Shaping a nanobody against an ArsR-type protein

The surface this nanobody covers is largely helical: a hydrophobic patch bordered by arginines, with loops from near both ends of the chain alongside it. It belongs to an HTH arsR-type domain-containing protein from Alphaproteobacteria. All structures and outcomes here come from a computer model, and none has been measured.

The target sequence: MDNITAIAALAALAQSTRLETFRLLVRHEPDGVPAGELARLLDVPQNTMSAHLATLSRAGLVTSERQSRSIIYRADLTACET

The starting nanobody (VHH): EVQLVESGGGLVQPGGSLRLSCAASGFPSSIIFAAWFRQAPGKEREFVAESFLTDPPEYGASVVGRFTMSRDDSKNTVYLQMNSLRAEDTAVYYCAALLIDYSGGAGGYWGQGTLVTVSS

This is the structural model for those sequences.
Amino acid sequence: MDNITAIAALAALAQSTRLETFRLLVRHEPDGVPAGELARLLDVPQNTMSAHLATLSRAGLVTSERQSRSIIYRADLTACET
Amino acid sequence: EVQLVESGGGLVQPGGSLRLSCAASGFPSSIIFAAWFRQAPGKEREFVAESFLTDPPEYGASVVGRFTMSRDDSKNTVYLQMNSLRAEDTAVYYCAALLIDYSGGAGGYWGQGTLVTVSS
């Protein structure tokens, strides 16, 4: 489990698109959501979505995995033992 | 040091109600985001509910209208009120939360789970 600072976590969530992204990802556990689908669901340009996902990732709030030609994002609620 | 502890699980008849609790304990901390998940035998973990600060909670489709999530910040505790329970609600229920603490740290935590059995 990565430790994150409270300031980094709060700053990452202090923007409406980033907050809604995090909540959507929690709702889609354990499957996650492709980046393109997040952009569609939140009605933002893909480059804007990618920047938000990078901010969330730097704060330790999301993780990503490449699956074929898609990048799948998941909320990082940190481990229960798996 | 920080722990999430679920409680309130048990055996209940179909149509009955239970209230689950998830308390954050240890060093002083605040819950800023919390979620409930459940896992029935042989199934994948399923989203049940989530809450961010004072925003209205959001629910999974299988429980909307029957379950209500709430919080009591003075006790650093979140609740899941489960009404109109059905056999398919039988599962281990897990609480997960993002906490911030006095020392300026933040972290995500999971509880160990509490078993709910809905059976006549």

Numbering runs sequentially along each chain and follows no antibody scheme. At the start, binder Phe33 in CDR1 rests on target Phe22, Val26 and Leu77. In CDR2, Glu50 and Asp55 form salt bridges with target Arg23, and Glu58 with target Arg27. In CDR3, Gly104 and Ala106 make backbone hydrogen bonds with target Ala6 and Ile4, respectively. Each variant is made from, and compared with, the best design so far, called the incumbent.

What happens with Leu53Met, Asp55Asn and Ala106Arg together?

Prediction: The variant is inferior by the score. Neutral Asn55 loses the salt bridge to target Arg23, while Arg106 gives up the backbone bond to target Ile4 and the packing against Ile4 and Ala6. Either loss could matter. Position 53 has no steady contact before or after.

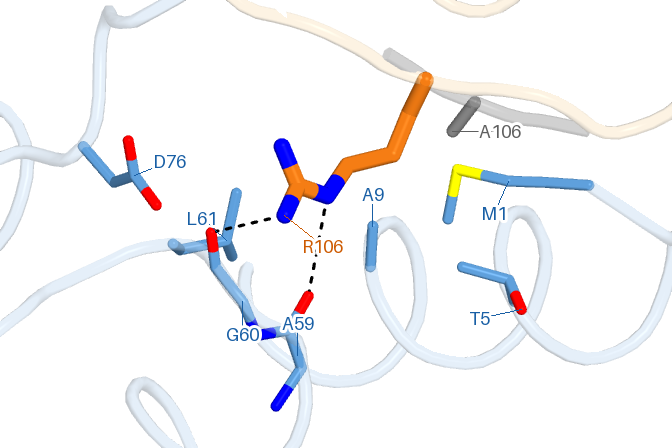
Ala106Arg, with the old side chain in gray, the new in orange, and target residues including Met1, Thr5 and Leu61 in blue. In every panel, a dashed line is a polar contact in that particular model; some don't hold up in repeat predictions, and the text doesn't count them.

What does Gly104Val do alone?

Prediction: It is expected to diminish binding. The backbone bond to target Ala6 disappears, and binder Phe37 leaves target Leu77. Glycine can adopt backbone angles that branched valine resists, and the loop may need that freedom to make the bond.

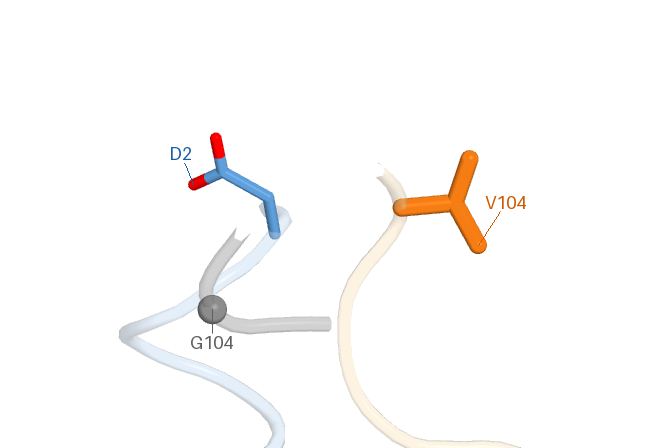
Gly104Val near target Asp2, with the old binder laid onto the new pose.

How about Ser29Leu with Asp55Asn and Ala106Arg?

Prediction: This combination is computed to be unfavorable. It has no reliable pose, so its contacts cannot be read. Binder Ser29 has no steady contact to lose, which points suspicion toward the two changes shared with the first variant.

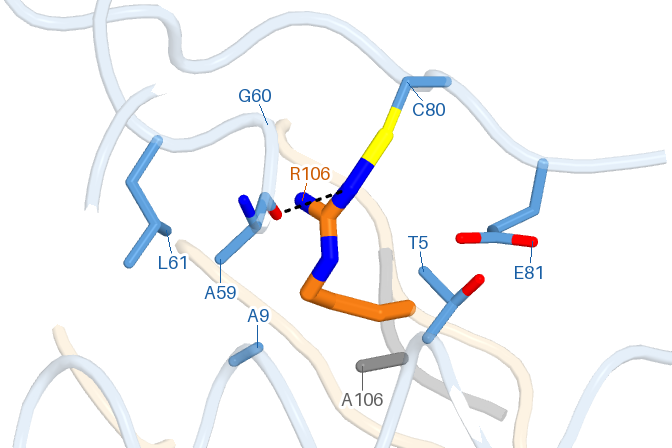
Ala106Arg with target Thr5, Ala9, Leu61 and Cys80.

What follows from pairing Phe33Pro with Leu98Tyr?

Prediction: Binding is predicted to diminish sharply. In the incumbent, Phe33 covers the hydrophobic patch and Leu98 meets target Leu61, but the variant cannot be placed with confidence. Proline removes an aromatic surface and constrains the backbone, while tyrosine adds bulk, so either could spoil the fit.

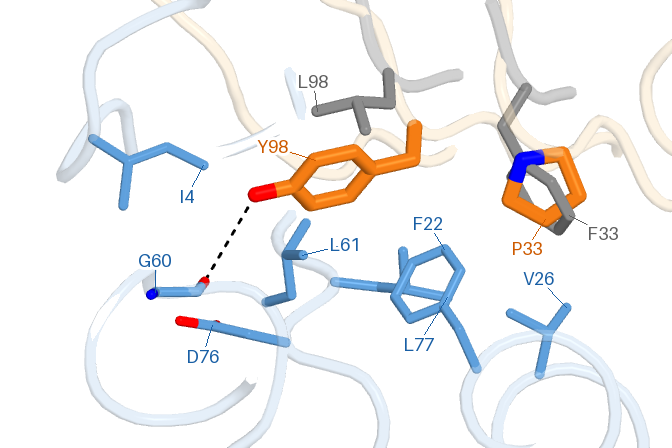
Phe33Pro and Leu98Tyr with target Phe22, Val26, Leu61 and Leu77.

And the single change Tyr109Arg?

Prediction: It is superior by the score and becomes the incumbent. Tyrosine's packing on target Met1 gives way to glancing contacts with Asn3 and Leu77. Binder Trp110 gains target Thr78, while binder Phe37 loses Leu77. These exchanges do not clearly explain the gain.

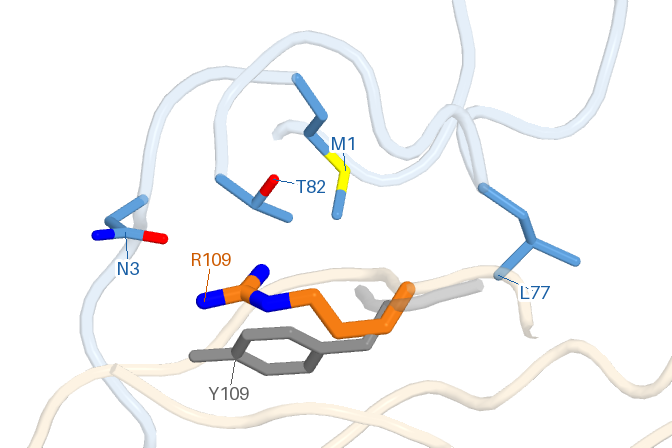
Tyr109Arg with target Met1, Asn3, Leu77 and Thr82.

Where do Ser29Ala, Thr54Asp and Ala106Tyr take us?

Prediction: The variant is about level by the score, so the incumbent stays. Tyr106 lies across target Ile4, Ala6, Ala9 and Leu61, but loses the backbone bond to Ile4. Binder Leu98 moves from target Leu61 to Phe22 and Leu77, and binder positions 29 and 54 remain without steady contacts. Gains and losses may simply cancel.

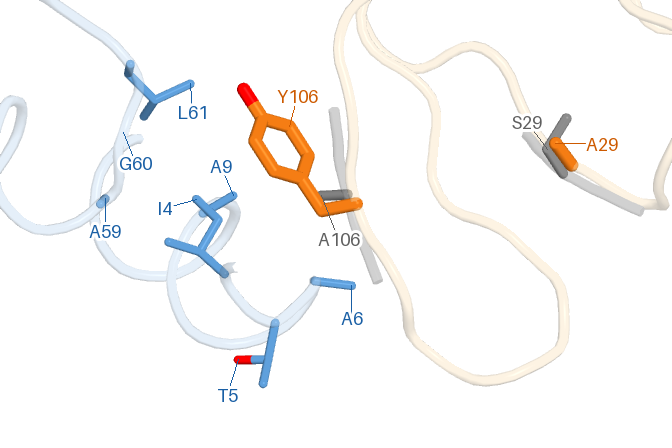
Ala106Tyr and Ser29Ala with target Ile4, Ala6, Ala9 and Leu61.

What if Phe33Ile, Glu50Tyr and Arg109Tyr arrive together?

Prediction: The result is computed to be strongly unfavorable, and no dependable pose emerges. The changes remove the ring lying on target Phe22 and Val26, take away the charge now pairing with target Arg23 and Arg27, and undo the earlier gain at binder position 109. Their shares cannot be separated.

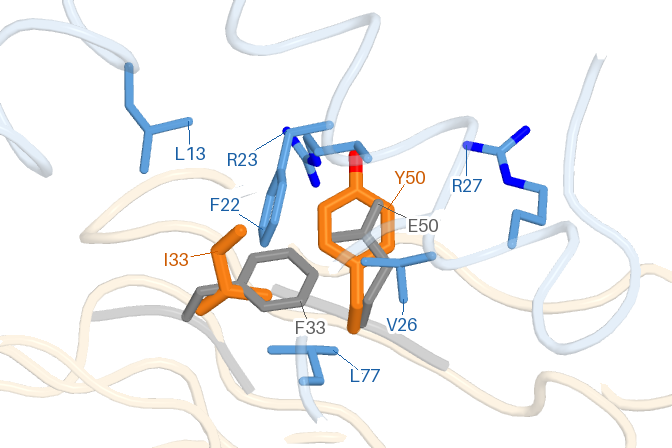
Glu50Tyr and Phe33Ile, laid onto the earlier design's pose, with target Phe22, Arg23, Val26 and Arg27.

How does Phe33Ile fare with Gly108Asn?

Prediction: It is far inferior by the score. Ile33 keeps target Phe22 but loses Val26, suggesting that it is too small to span both. Asn108 bonds to the backbone of target Asp76 and rests on Leu77, while binder Trp110 loses target Thr78. A new hydrogen bond does not guarantee a better interface.

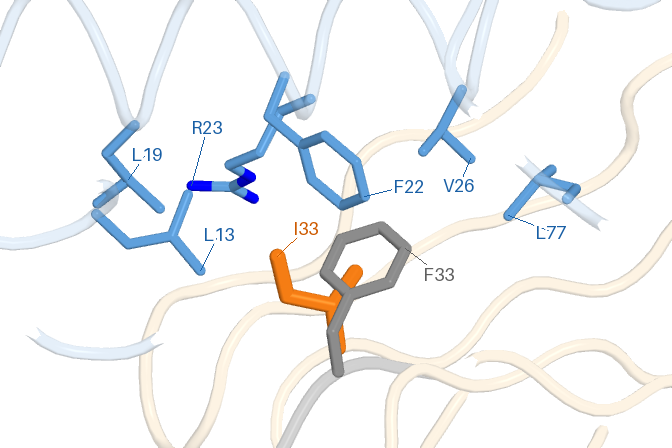
Phe33Ile with target Phe22, Val26 and Leu77.

What about Phe52Leu and Ala106Ile?

Prediction: They are expected to diminish binding greatly. The incumbent's Phe52 lies against target Leu19 and Arg23, and its Ala106 holds the backbone of target Ile4. The variant's placement is uncertain, so a lost ring or crowding by branched isoleucine are only possible explanations.

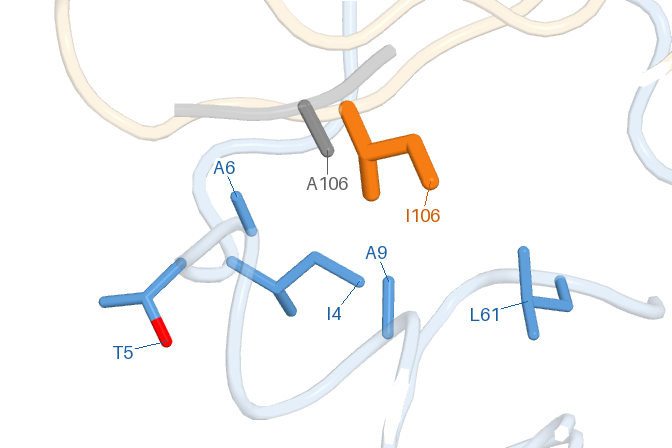
Ala106Ile with target Ile4, Ala6, Ala9 and Leu61.

What comes of Asp55Gln, Ala106Arg and Arg109Tyr?

Prediction: The set is computed to be unfavorable. Arg106 meets target Ala9 and bonds to the backbone of Gly60, while binder Gly108 and Tyr109 gain backbone bonds along target Leu77 to Ala79. Against that, binder position 55 loses its salt bridge to target Arg23, position 106 its bond to Ile4, and Trp110 its packing on Thr78. The losses apparently weigh more.

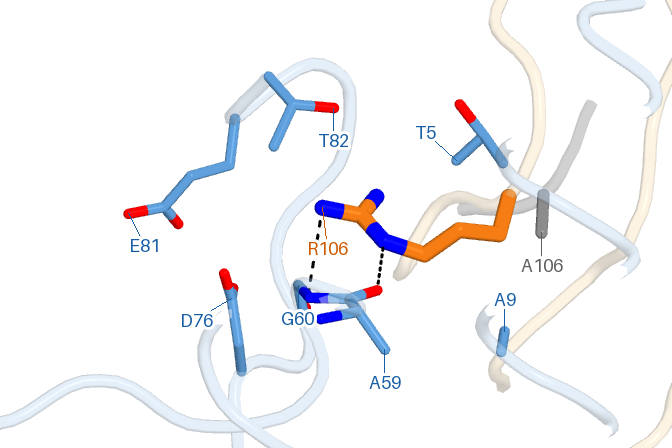
Ala106Arg with target Ala9, Ala59 and Gly60.

How do Phe52Leu, Gly105Tyr and Gly108Phe compare?

Prediction: By the score, they are inferior. Leu52 retains target Leu19 and Arg23, Tyr105 settles on Thr5, and Phe108 reaches Met1, Phe22, Asp76 and Leu77, with a backbone bond to Cys80. Yet binder Leu98 and Trp110 lose target Leu61 and Thr78, respectively. The added rings may displace useful neighbors, though the contacts leave the cause unclear.

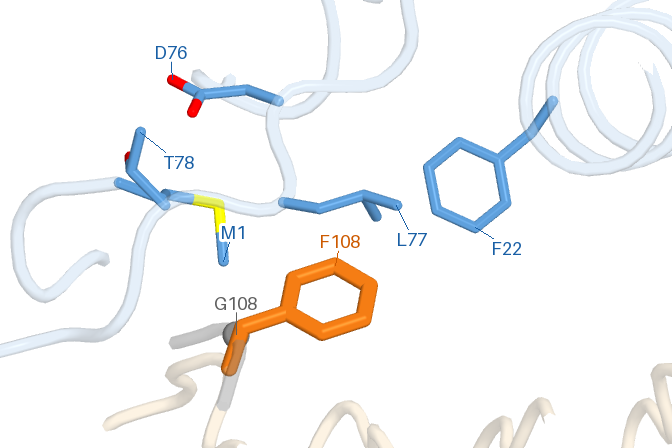
Gly108Phe with target Met1, Phe22, Asp76 and Leu77.

What is the effect of Asp55Glu with Gly104Arg?

Prediction: The pair is predicted to diminish binding. Glu55 keeps the negative charge but only grazes target Arg23, a reminder that a salt bridge also depends on geometry. Arg104 loses the backbone bond to target Ala6, as valine does at this position.

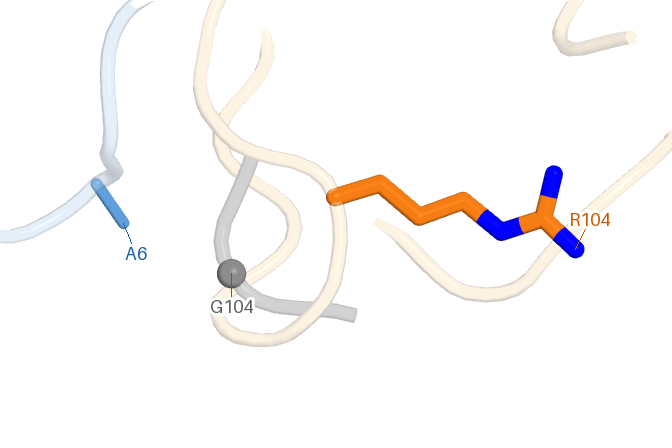
Gly104Arg with target Ala6.

And Phe33Trp together with Asp101Tyr?

Prediction: This variant is computed to be favorable and becomes the incumbent, carrying Arg109 with it. Trp33 keeps target Phe22 and Val26, and position 101 has no steady contact either way. The pose shifts: binder Ile32 reaches target Leu10, framework Arg45 bonds to the backbone of target Val26, and binder Glu44 no longer sits near the like charge of target Asp31. The larger ring may encourage this seating, but neither change is tested alone.

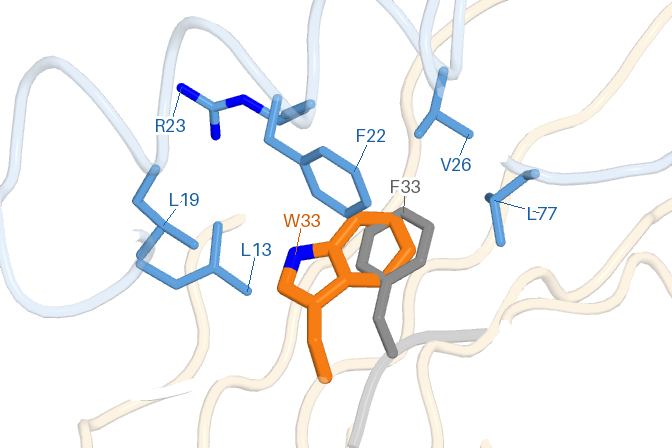
Phe33Trp with target Leu19, Phe22, Val26 and Leu77.

What do Glu50Ala, Leu53Phe and Gly104Ser bring?

Prediction: The variant is far inferior by the score. Ala50 loses the salt bridge to target Arg23 and the packing on Leu19, and Ser104 loses the backbone bond to target Ala6. Phe53 touches target Leu10, as the incumbent's leucine now does. The pose moves, and binder Arg45 releases target Val26. The missing polar anchors are the likeliest cause.

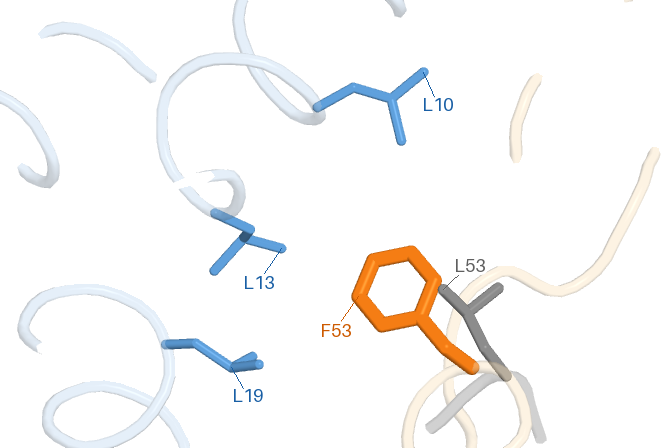
Leu53Phe with target Leu10, Leu13 and Leu19, the old binder laid onto the new pose.

Where does Gly105Lys with Gly108Leu lead?

Prediction: It is computed to be strongly unfavorable. Lys105 merely brushes the target's N-terminal stretch, and Leu108 trades light contact with target Leu77 and Thr78 for packing on Leu61. The pose shifts, and binder Arg45 loses its hydrogen bonds to target Val26 and Arg27. Extra bulk in CDR3 seems able to unsettle the framework's contacts too.

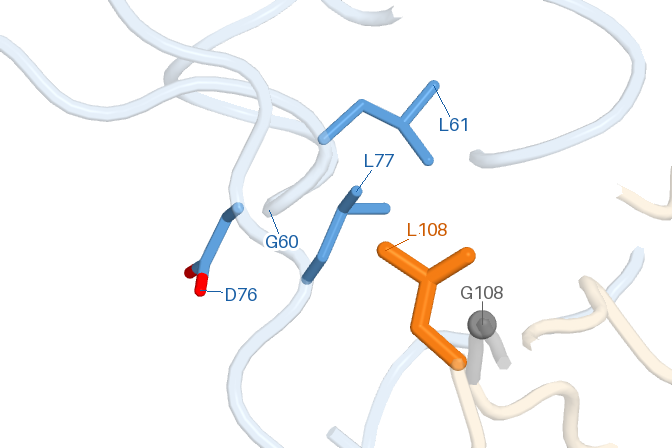
Gly108Leu with target Gly60, Leu61, Asp76 and Leu77.

What happens with Ile100Ala, Ala106Tyr and Arg109Tyr?

Prediction: They are predicted to boost binding, and all three enter the incumbent. Ala106 by now only skims the target, whereas Tyr106 covers target Ile4, Thr5, Ala6, Ala9 and Leu61 and hydrogen bonds to the backbone of Ala59, Gly60 and Leu61. Ala100 eases off target Ala6, and Tyr109 rests on target Thr78. Tyrosine's ring and hydroxyl plausibly suit the site at 106. Since the earlier variant with Ala106Tyr only draws level, any benefit may depend on the shifted pose or the accompanying changes.

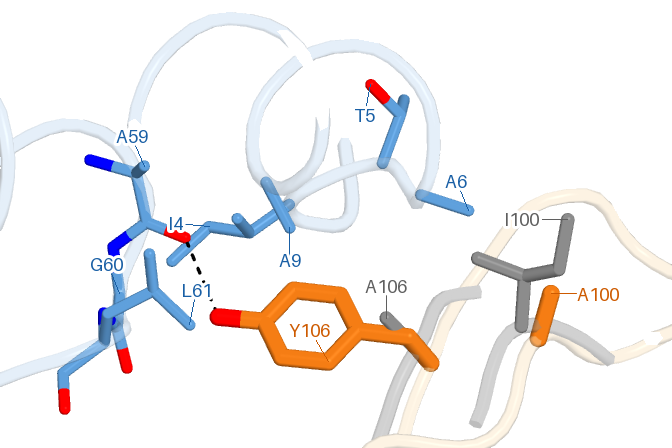
Ala106Tyr and Ile100Ala with target Ile4, Ala6, Ala9, Ala59, Gly60 and Leu61.

What about Tyr106Leu with Gly108Phe?

Prediction: The pair is far inferior by the score and yields no trustworthy pose. Leucine lacks the hydroxyl that can reach the backbone of target Ala59 to Leu61. Phenylalanine may also disturb the backbone bond that binder Gly108 now makes with target Thr78.

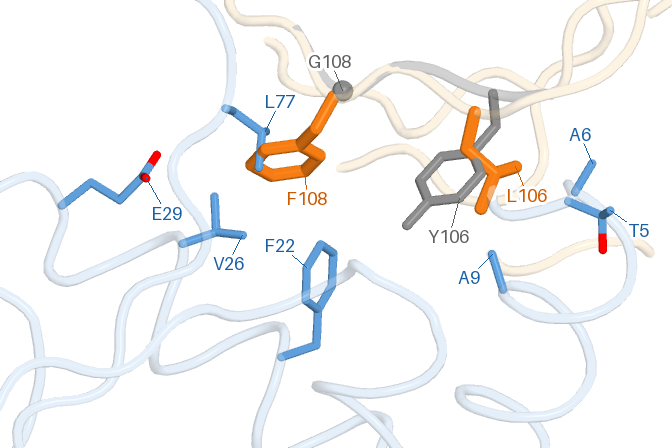
Tyr106Leu and Gly108Phe, laid onto the earlier design's pose, with target Ala6, Ala9, Phe22 and Leu77.

The best design overall carries Phe33Trp, Ile100Ala, Asp101Tyr and Ala106Tyr, with position 109 back at its original tyrosine. It is far superior to the start by the score, and its interface is modelled with confidence.

Its sequence: EVQLVESGGGLVQPGGSLRLSCAASGFPSSIIWAAWFRQAPGKEREFVAESFLTDPPEYGASVVGRFTMSRDDSKNTVYLQMNSLRAEDTAVYYCAALLAYYSGGYGGYWGQGTLVTVSS

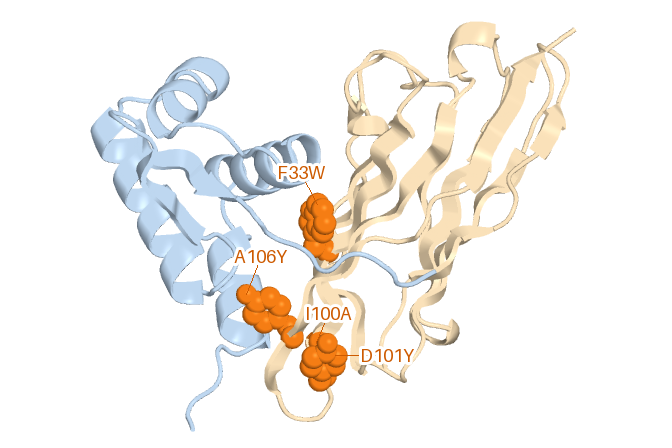
The final complex, with the target in pale blue, the binder in pale orange, and side chains that differ from the start as orange spheres.

What, then, does this target want from a binder? The predictions favor a large aromatic at binder position 33 over target Phe22 and Val26. Hydrophobic side chains extend that cover, with binder Ile32, Phe52 and Leu53 gathered around target Leu10, and Leu98 against target Phe22 and Leu61. In the final pose, they also favor tyrosine at 106, which joins packing on the target's N-terminal stretch to hydrogen bonds with its Ala59 to Leu61 backbone.

Around this core, the favored design keeps an acidic Glu50 against target Arg23, and uses framework Arg45 and Trp110 to hold the target backbone near Arg27 and Thr78. It keeps glycine at 104 and 108, where the binder's own backbone bonds to target Ala6 and Thr78.

The predictions discourage replacing those glycines, shrinking the ring at 33, removing the charge at 50, putting leucine at 52, or placing arginine or a branched aliphatic side chain at 106. Variants that replace Asp55 or Gly105 also fall behind. Of these cautions, only the one about Gly104 rests on a change tested alone, and the rest are inferred from combinations.